The target is the molybdopterin synthase sulfur carrier subunit from Boreoeutheria.

Target sequence: MFFLLYFAKSAEITGICSETISVPQEIKALQLWNEIETRHPILADVRNQVIFAVRQEYVELGDQLLLLQSGDEVAIIPPISGG

Starting nanobody, numbered sequentially along the chain: EVQLLESGGGLVQAGDSLRLSCAASGRTSRNYIIGWFRQAPGKEREFVAAILLIAGFAYYADSVKGRFTISRDNAKNTVYLQMNSLKPEDTAIYYCAAVSLEDLDDAKDGDAYAYWGQGTQVTVSS

Backbone model:
Amino acid sequence: MFFLLYFAKSAEITGICSETISVPQEIKALQLWNEIETRHPILADVRNQVIFAVRQEYVELGDQLLLLQSGDEVAIIPPISGG
Amino acid sequence: EVQLLESGGGLVQAGDSLRLSCAASGRTSRNYIIGWFRQAPGKEREFVAAILLIAGFAYYADSVKGRFTISRDNAKNTVYLQMNSLKPEDTAIYYCAAVSLEDLDDAKDGDAYAYWGQGTQVTVSS
């Protein structure tokens, strides 16, 4: 069981600040995002803009393989401009 | 409330390195962004770098990209700025600042940052 944390705009979009999710412990980052997007289809609008982090470390959405452990936190943060 | 204390400044020669530290205390939170700004005499304060604590995601001013690296140690509530290949133009007082990511649209916007340290002097001689 893993925790999804929604920050700022992504919490506004989903209507919640956190939830639990059950996915395979071994999962590609993009596959995990697709599962989240299935639960909250409106997140598709920000897919290429979000900052996605696992255990407080930024992860690029793609083929990167994640090894999740029970109680891990996955953060979904909308973009903050950097110029 | 959050208190920030910079350390690690000093006098160095061009080409040298320094590492600055920003220690956070008080009501710290993982949803903060910690940024470094600098101000040289007679100039406006300018953005240097920032890091998003919950993700370790970093932002840099163009003038420091490739030379400076920002990092954090969330267990110690401390952010570091590793400054390599220092130039006389890097001479300034360096300030760390903090703001909740909920209150920030642009990491480079110093006016958005709510908490500020007292600053640490960095002087780079030619």

All structures and binding outcomes described here are computational predictions, and none has been measured.

The first variant was R30Q/F57W. The nanobody's Arg30, in CDR1, had formed a salt bridge with the target's Glu73, while Phe57, in CDR2, had rested against the target's Ile51 and Tyr58. Predicted affinity fell sharply, and the starting design remained the baseline. No reliable binding pose emerged. The lost charge, the larger ring or both could have been responsible.

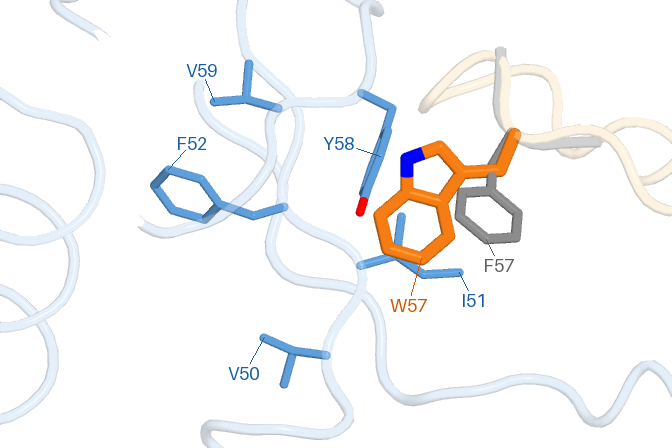
F57W laid onto the earlier pose near the target's Ile51 and Tyr58, with the old side chain gray, the new one orange and target residues blue. Here and below, any dashes link polar atoms that lie close in one sampled model; the text counts only contacts that most of the models share.

G56A/F57L altered neighbors in CDR2, where Gly56 had grazed the target's Gln56 and Phe57 had met Ile51 and Tyr58. This variant scored above the starting design and became the baseline. Leu57 kept the same partners, and Ala56 brushed the target's Gln56 and Glu57. The binder's Ile54 and Ala55 gained packing on Gln56 and Tyr58, respectively, although its Leu104 left the target's Ile80. The loop may have settled more closely, but neither mutation could be credited alone.

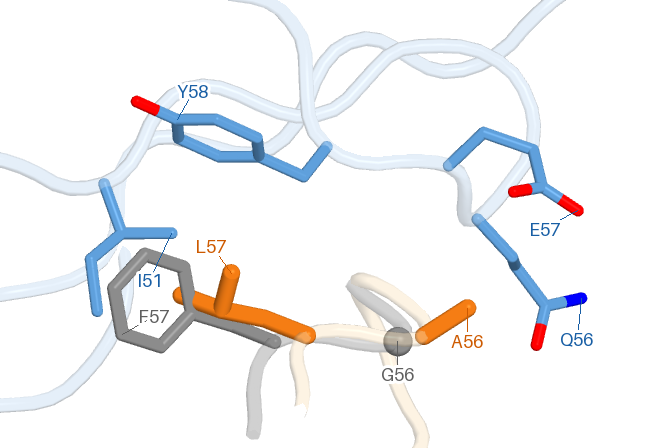
G56A/F57L beside the target's Ile51, Gln56, Glu57 and Tyr58.

Y59E replaced a CDR2 tyrosine that had lain along the target's C-terminal tail, from Ile80 to Gly82, and hydrogen-bonded to the Ile80 backbone. The model judged the variant less likely to bind. Glu59 retained only packing on Ile80. In CDR3, Asp105 lost its hydrogen bonds to the target's Ser81, while Ala107 gained a backbone bond to Ile80. In this setting, the new contacts apparently did not repay the loss of the tyrosine's.

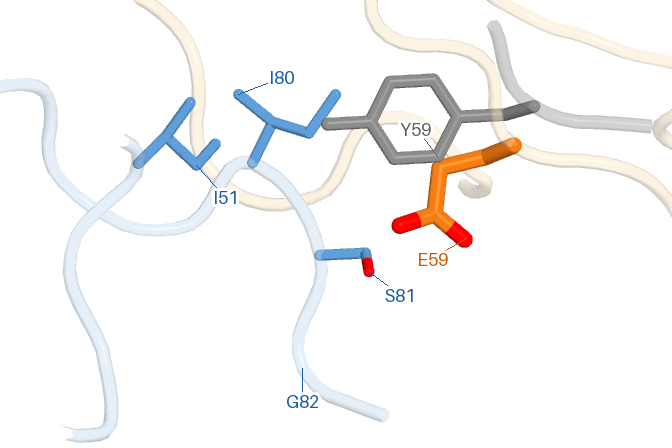
Y59E with the target's Ile51, Ile80, Ser81 and Gly82.

In L53F/D105E/D106N, the binder's Leu53 had only skimmed the target's Gln56, Asp105 had bonded through its backbone to Ser81, and Asp106 had lightly touched the tail. The variant scored below the baseline. Glu105 preserved the backbone bonds, and Phe53 and Asn106 remained peripheral, so the contacts offered no clear explanation.

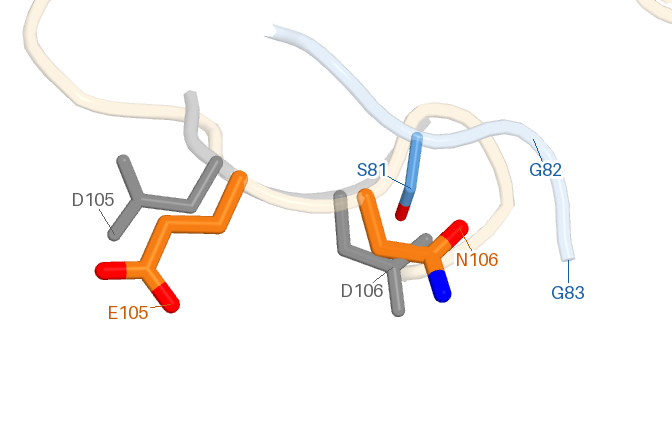
D105E and D106N beside the target's Ser81, Gly82 and Gly83.

L52F/L53I/A56T lay entirely within CDR2. Leu52 had nestled against the target's Ile51, Ile77 and Ile80, whereas Leu53 and Ala56 had made glancing contact around its Gln56. Predicted affinity dropped steeply, and the model could not place the binder with confidence. A rigid ring may have crowded the isoleucines, though the two new beta-branched residues could also have strained the loop.

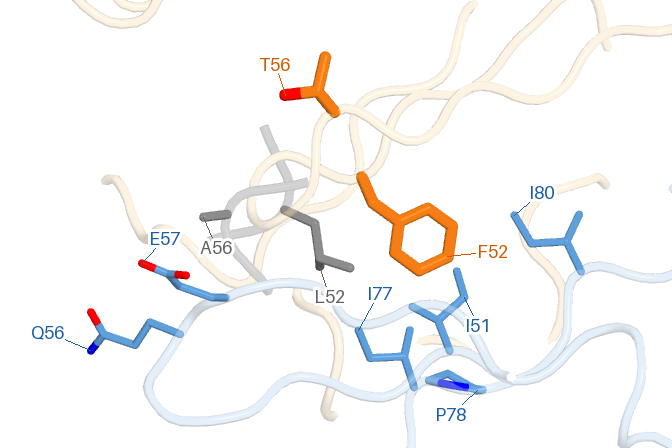
L52F and A56T with the target's Ile51, Gln56, Glu57, Ile77 and Ile80.

L57Y/D106E changed the binder leucine that met the target's Ile51 and Tyr58, and the aspartate at the edge of the tail. The variant scored level with the baseline and was not kept. Tyr57 held the same partners, and the longer Glu106 packed on and hydrogen-bonded to the target's Ser81. The binder's Leu104 regained Ile80, but Leu52 lost it and Asp105 gave up a bond to Ser81. Gains and losses seemed to cancel.

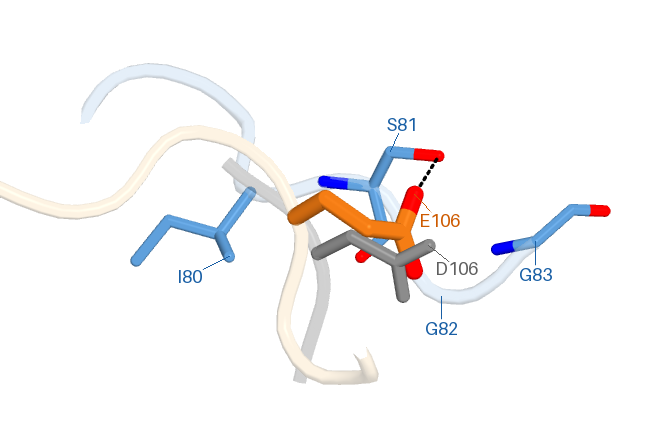
D106E beside the target's tail, Ile80 to Gly83.

L52Y/Y59W/L101S involved the binder's Leu52, among the target's isoleucines, Tyr59, along the tail, and Leu101, a CDR3 residue lying on the target's Phe7 and Ile77. By the model, this variant was far less likely to bind, and it had no dependable pose. Enlarging two side chains while stripping nonpolar surface from another plausibly spoiled the fit, though the effects could not be separated.

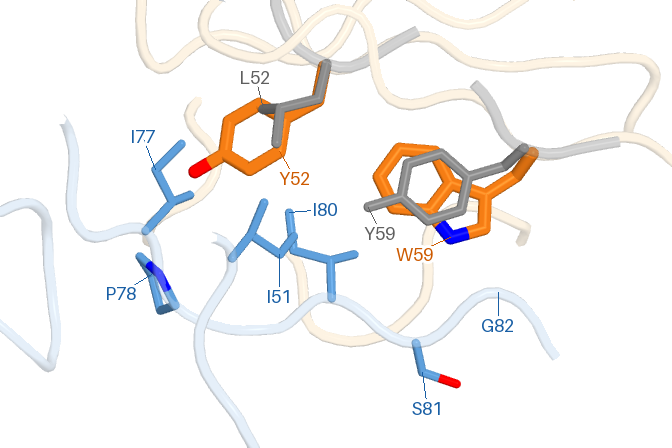
L52Y and Y59W with the target's Ile51, Ile77, Ile80, Ser81 and Gly82.

Next came L57R/D106E/K108Y. The binder's Leu57 had contacted the target's Ile51 and Tyr58, Asp106 had skirted the tail, and Lys108 in CDR3 had leaned on Gly82 and Gly83. Predicted affinity fell. Arg57 kept Tyr58 but lost Ile51, Tyr108 packed only on Gly82, and Glu106 stayed marginal. A charged side chain was probably a poor substitute for leucine beside the nonpolar Ile51.

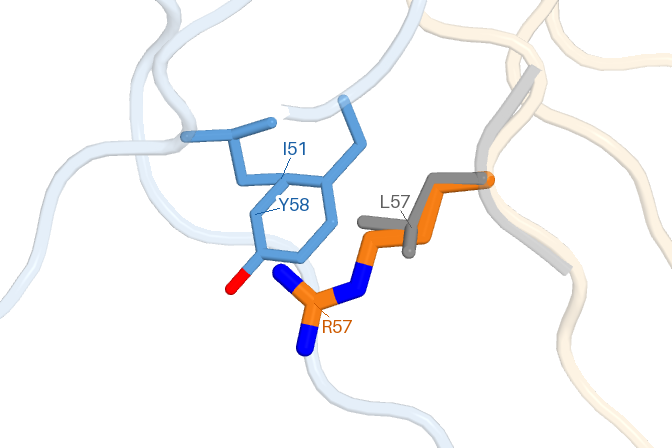
L57R beside the target's Ile51 and Tyr58.

N31S/L53F/I54H combined mutations in CDR1 and CDR2. Asn31 had rested on the target's Phe7, Leu53 had brushed Gln56, and Ile54 had packed against Phe7, Gln56 and Ile77. The variant scored far below the baseline and yielded no trustworthy pose. A smaller serine and a polar histidine may together have weakened the packing around Phe7, and a contribution from Phe53 could not be excluded.

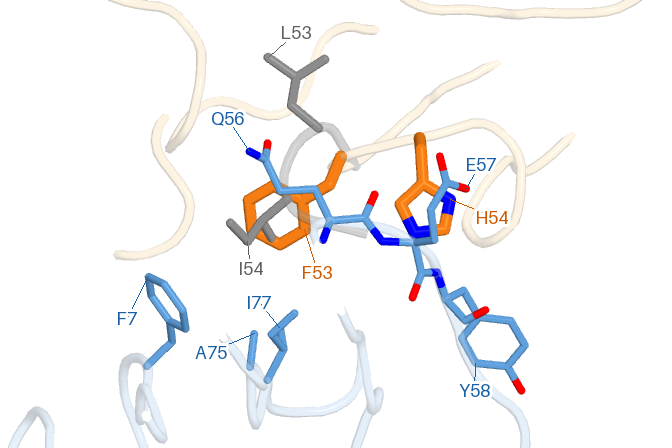
I54H and L53F laid onto the earlier pose near the target's Phe7, Gln56 and Ile77.

R30H/I54Y replaced the binder arginine paired with the target's Glu73 and the isoleucine lying on Phe7, Gln56 and Ile77. Binding became less likely, by the model. His30 made no salt bridge and merely grazed Gln56. Tyr54 kept Phe7 and Gln56, reached the target's Ala53 and Ala75 and hydrogen-bonded to Glu73, but left Ile77, while the binder's Asn31 lost Phe7. The wider reach apparently did not compensate for the lost ion pair and packing.

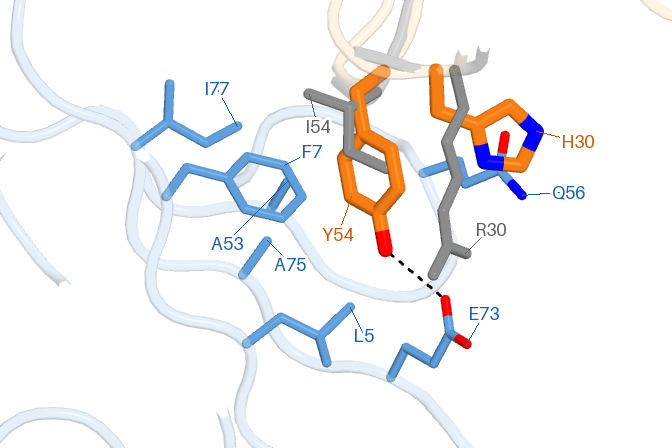
R30H/I54Y with the target's Phe7, Ala53, Gln56, Glu73, Ala75 and Ile77.

A56L/D106E lengthened two lightly engaged binder residues, Ala56 beside the target's Gln56 and Glu57, and Asp106 beside the tail. The result scored below the baseline. Glu106 packed on Ser81, but Leu56 gained nothing. The framework residue Arg72 lost both its salt bridge to the target's Glu57 and its hydrogen bond to the Gln56 backbone, and the binder's Ile54 also left Gln56. The bulkier leucine may have pushed this target loop out of reach.

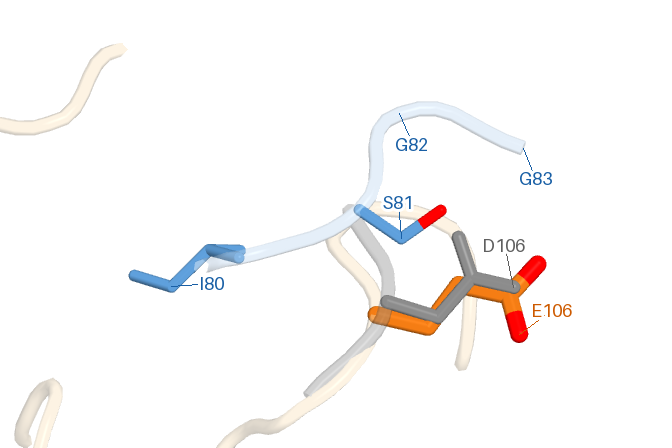
D106E with the target's Ile80, Ser81, Gly82 and Gly83.

D106E/K108Y revisited the CDR3 aspartate that skirted the target's tail and the lysine that lay on Gly82 and Gly83. Predicted affinity held about steady, and the baseline was retained. Tyr108 covered both glycines, Glu106 made only light contact, and the binder's Asp105 lost a bond to Ser81. Since this pair was tolerated, the earlier decline with L57R/D106E/K108Y pointed to Arg57.

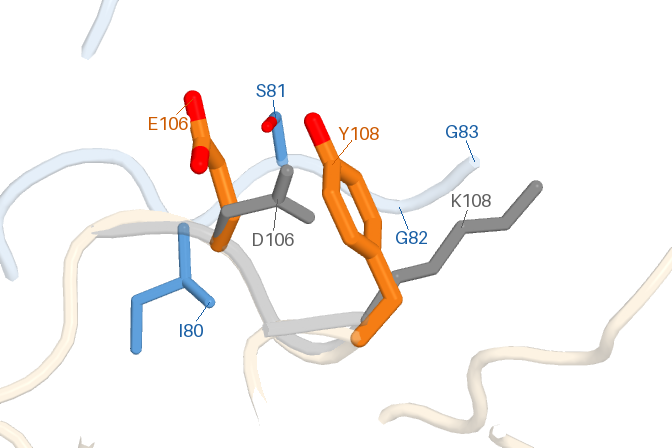
D106E/K108Y along the target's Ile80 to Gly83.

L57Y/Y59E/D106E brought together previously tried mutations at the binder's Leu57, on the target's Ile51 and Tyr58, and at Tyr59 and Asp106, both beside the tail. Predicted affinity rose, and the variant became the baseline. Tyr57 now reached Ile80 as well, Glu59 packed on Ile80 and hydrogen-bonded to Ser81, and Glu106 bonded to the Gly82 backbone. The binder's backbone pairing shifted from Asp105 with the target's Ser81 to Ala107 with Ile80, and its Glu102 gained a bond to the backbone of the target's Ala8.

Y59E had been unfavorable alone and L57Y/D106E neutral, so the benefit depended on the combination. Tyr57 may have supplied the aromatic cover for Ile80 that Tyr59 once gave, leaving the glutamates to secure the tail.

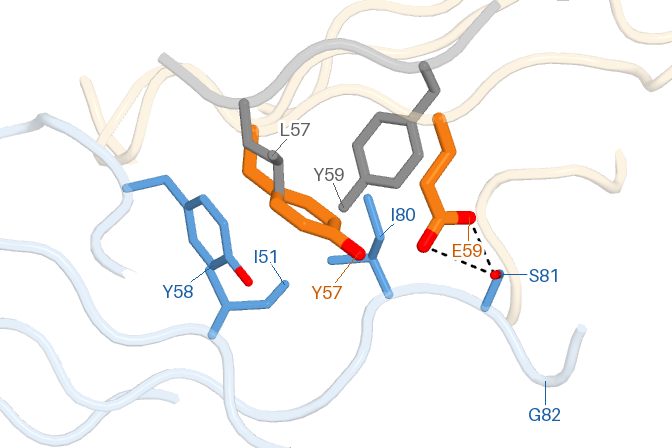
L57Y and Y59E with the target's Ile51, Tyr58, Ile80, Ser81 and Gly82.

In N31Y/Y57K/L101S, the binder's Asn31 had touched the target's Phe7, Tyr57 had spanned Ile51, Tyr58 and Ile80, and Leu101 had covered Phe7 and Ile77. The variant was much less likely to bind, by the model, which found no convincing pose. Lysine and serine probably served these nonpolar patches poorly, and Tyr31 may have been too large.

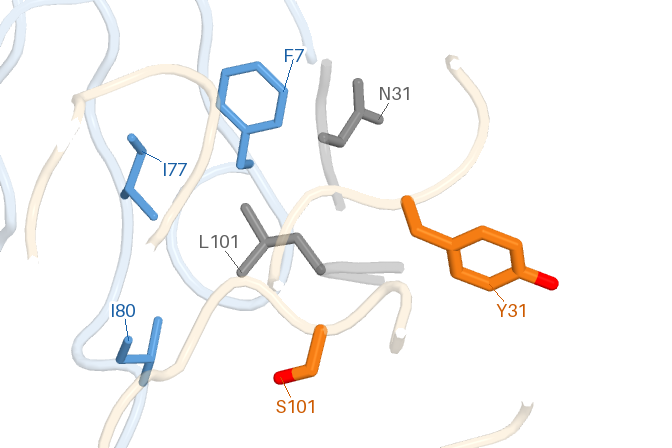
N31Y and L101S laid onto the earlier pose near the target's Phe7, Ile77 and Ile80.

Y57W changed only the binder tyrosine lying against the target's Ile51, Tyr58 and Ile80. It scored far below the baseline, with no reliable pose. As this site had accepted leucine, phenylalanine and tyrosine, the fused rings of tryptophan probably exceeded the available space. The same residue might have been enough to explain the outcome of R30Q/F57W.

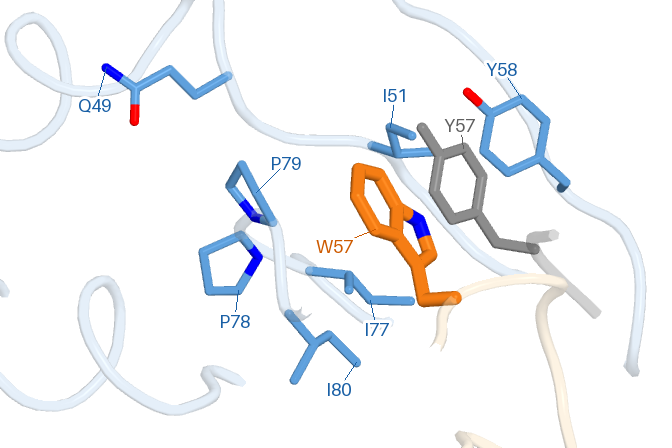
Y57W among the target's Ile51, Tyr58, Ile77 and Ile80.

Y57R/E106R placed arginine at that same binder position and at Glu106, which had packed on the target's Ser81 and bonded to Gly82. Predicted affinity fell a long way. The pose shifted, with Arg57 retaining only Ile51 and Arg106 scarcely reaching the tail. The binder's Leu52 and Ile54 lost Ile51 and Phe7, respectively, and Arg30 traded the target's Glu73 for Glu57. Arginine again seemed ill suited to position 57, although the charge reversal at 106 may have contributed.

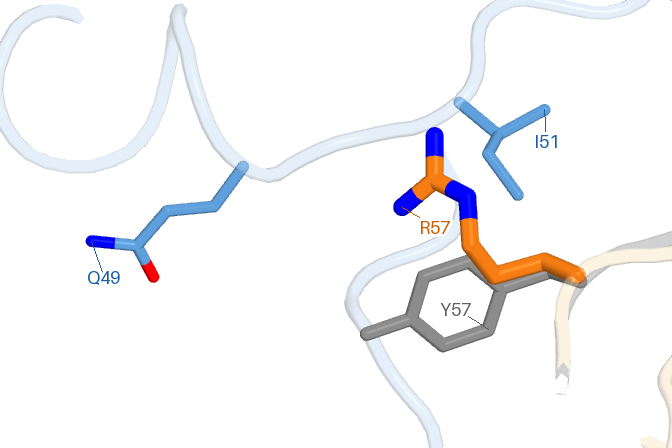
Y57R near the target's Gln49 and Ile51, with the old binder laid onto the new pose.

N31T replaced the CDR1 asparagine that rested on the target's Phe7. The variant scored above the baseline and took its place. Thr31 packed on the same ring, so the gain was not explained by any new partner. Threonine's methyl group may simply have suited an aromatic surface better than the polar amide did.

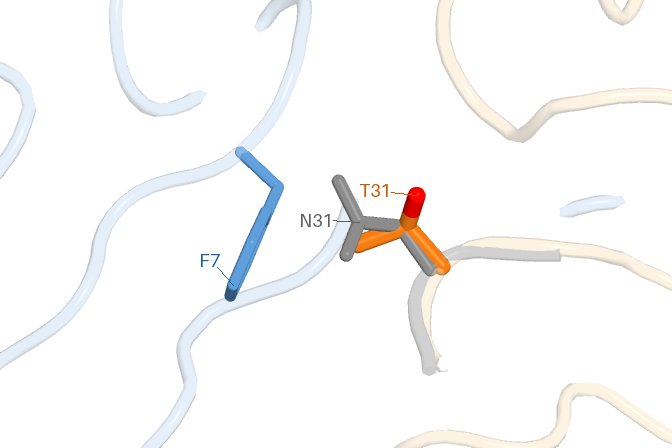
N31T beside the target's Phe7.

T31F/E102I/A107Y changed that threonine on Phe7 and two CDR3 residues. Glu102 had packed on the target's Ala8 and bonded to its backbone, and Ala107 had packed on Ile80 and paired with it backbone to backbone. The model rated binding far less likely and gave no credible pose. Large rings may have crowded both sites, and isoleucine could not offer a side-chain hydrogen bond, but no single cause was isolated.

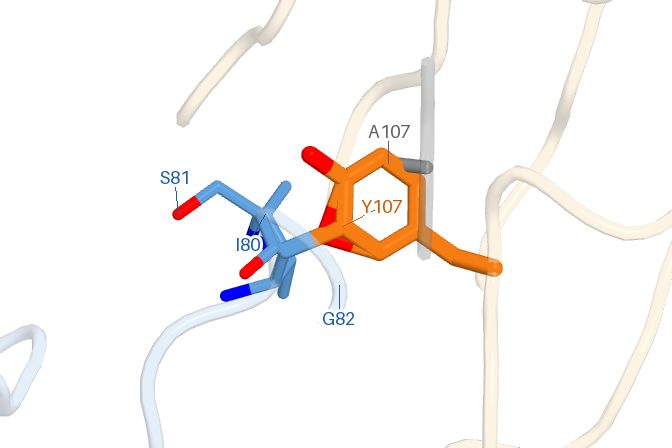
A107Y beside the target's Ile80, Ser81 and Gly82.

The best design was therefore the N31T variant, which carried N31T/G56A/F57Y/Y59E/D106E relative to the start. It scored far above the starting nanobody, and its interface was predicted with confidence.

Final sequence: EVQLLESGGGLVQAGDSLRLSCAASGRTSRTYIIGWFRQAPGKEREFVAAILLIAAYAEYADSVKGRFTISRDNAKNTVYLQMNSLKPEDTAIYYCAAVSLEDLDEAKDGDAYAYWGQGTQVTVSS

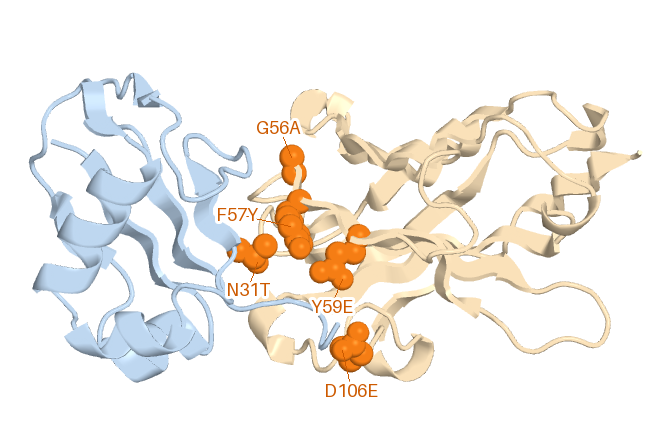
The final complex, with the target pale blue, the binder pale orange and the side chains that differ from the start shown as orange spheres.

Overall, the predictions favored closely fitted, mostly nonpolar side chains over the target's Phe7, Ile51, Tyr58, Ile77 and Ile80. The binder supplied these through Thr31, Leu52, Ile54, Tyr57, Leu101 and Leu104. Polar contacts framed that surface: its Arg30 and Arg72 paired with the target's Glu73 and Glu57, Glu102 bonded to Ala8, and the backbones of Ala55 and Ala107 paired with Tyr58 and Ile80. Along the target's tail, the model preferred binder glutamates at 59 and 106 in combination with Tyr57, while position 108 accepted lysine or tyrosine.

The clearest things to avoid were tryptophan or arginine at binder position 57 and Glu59 without its accompanying mutations. On weaker evidence, drawn from combined mutations, the predictions also favored keeping position 56 small, preserving Arg30 and Leu101, and keeping rings out of positions 31, 52, 54 and 107.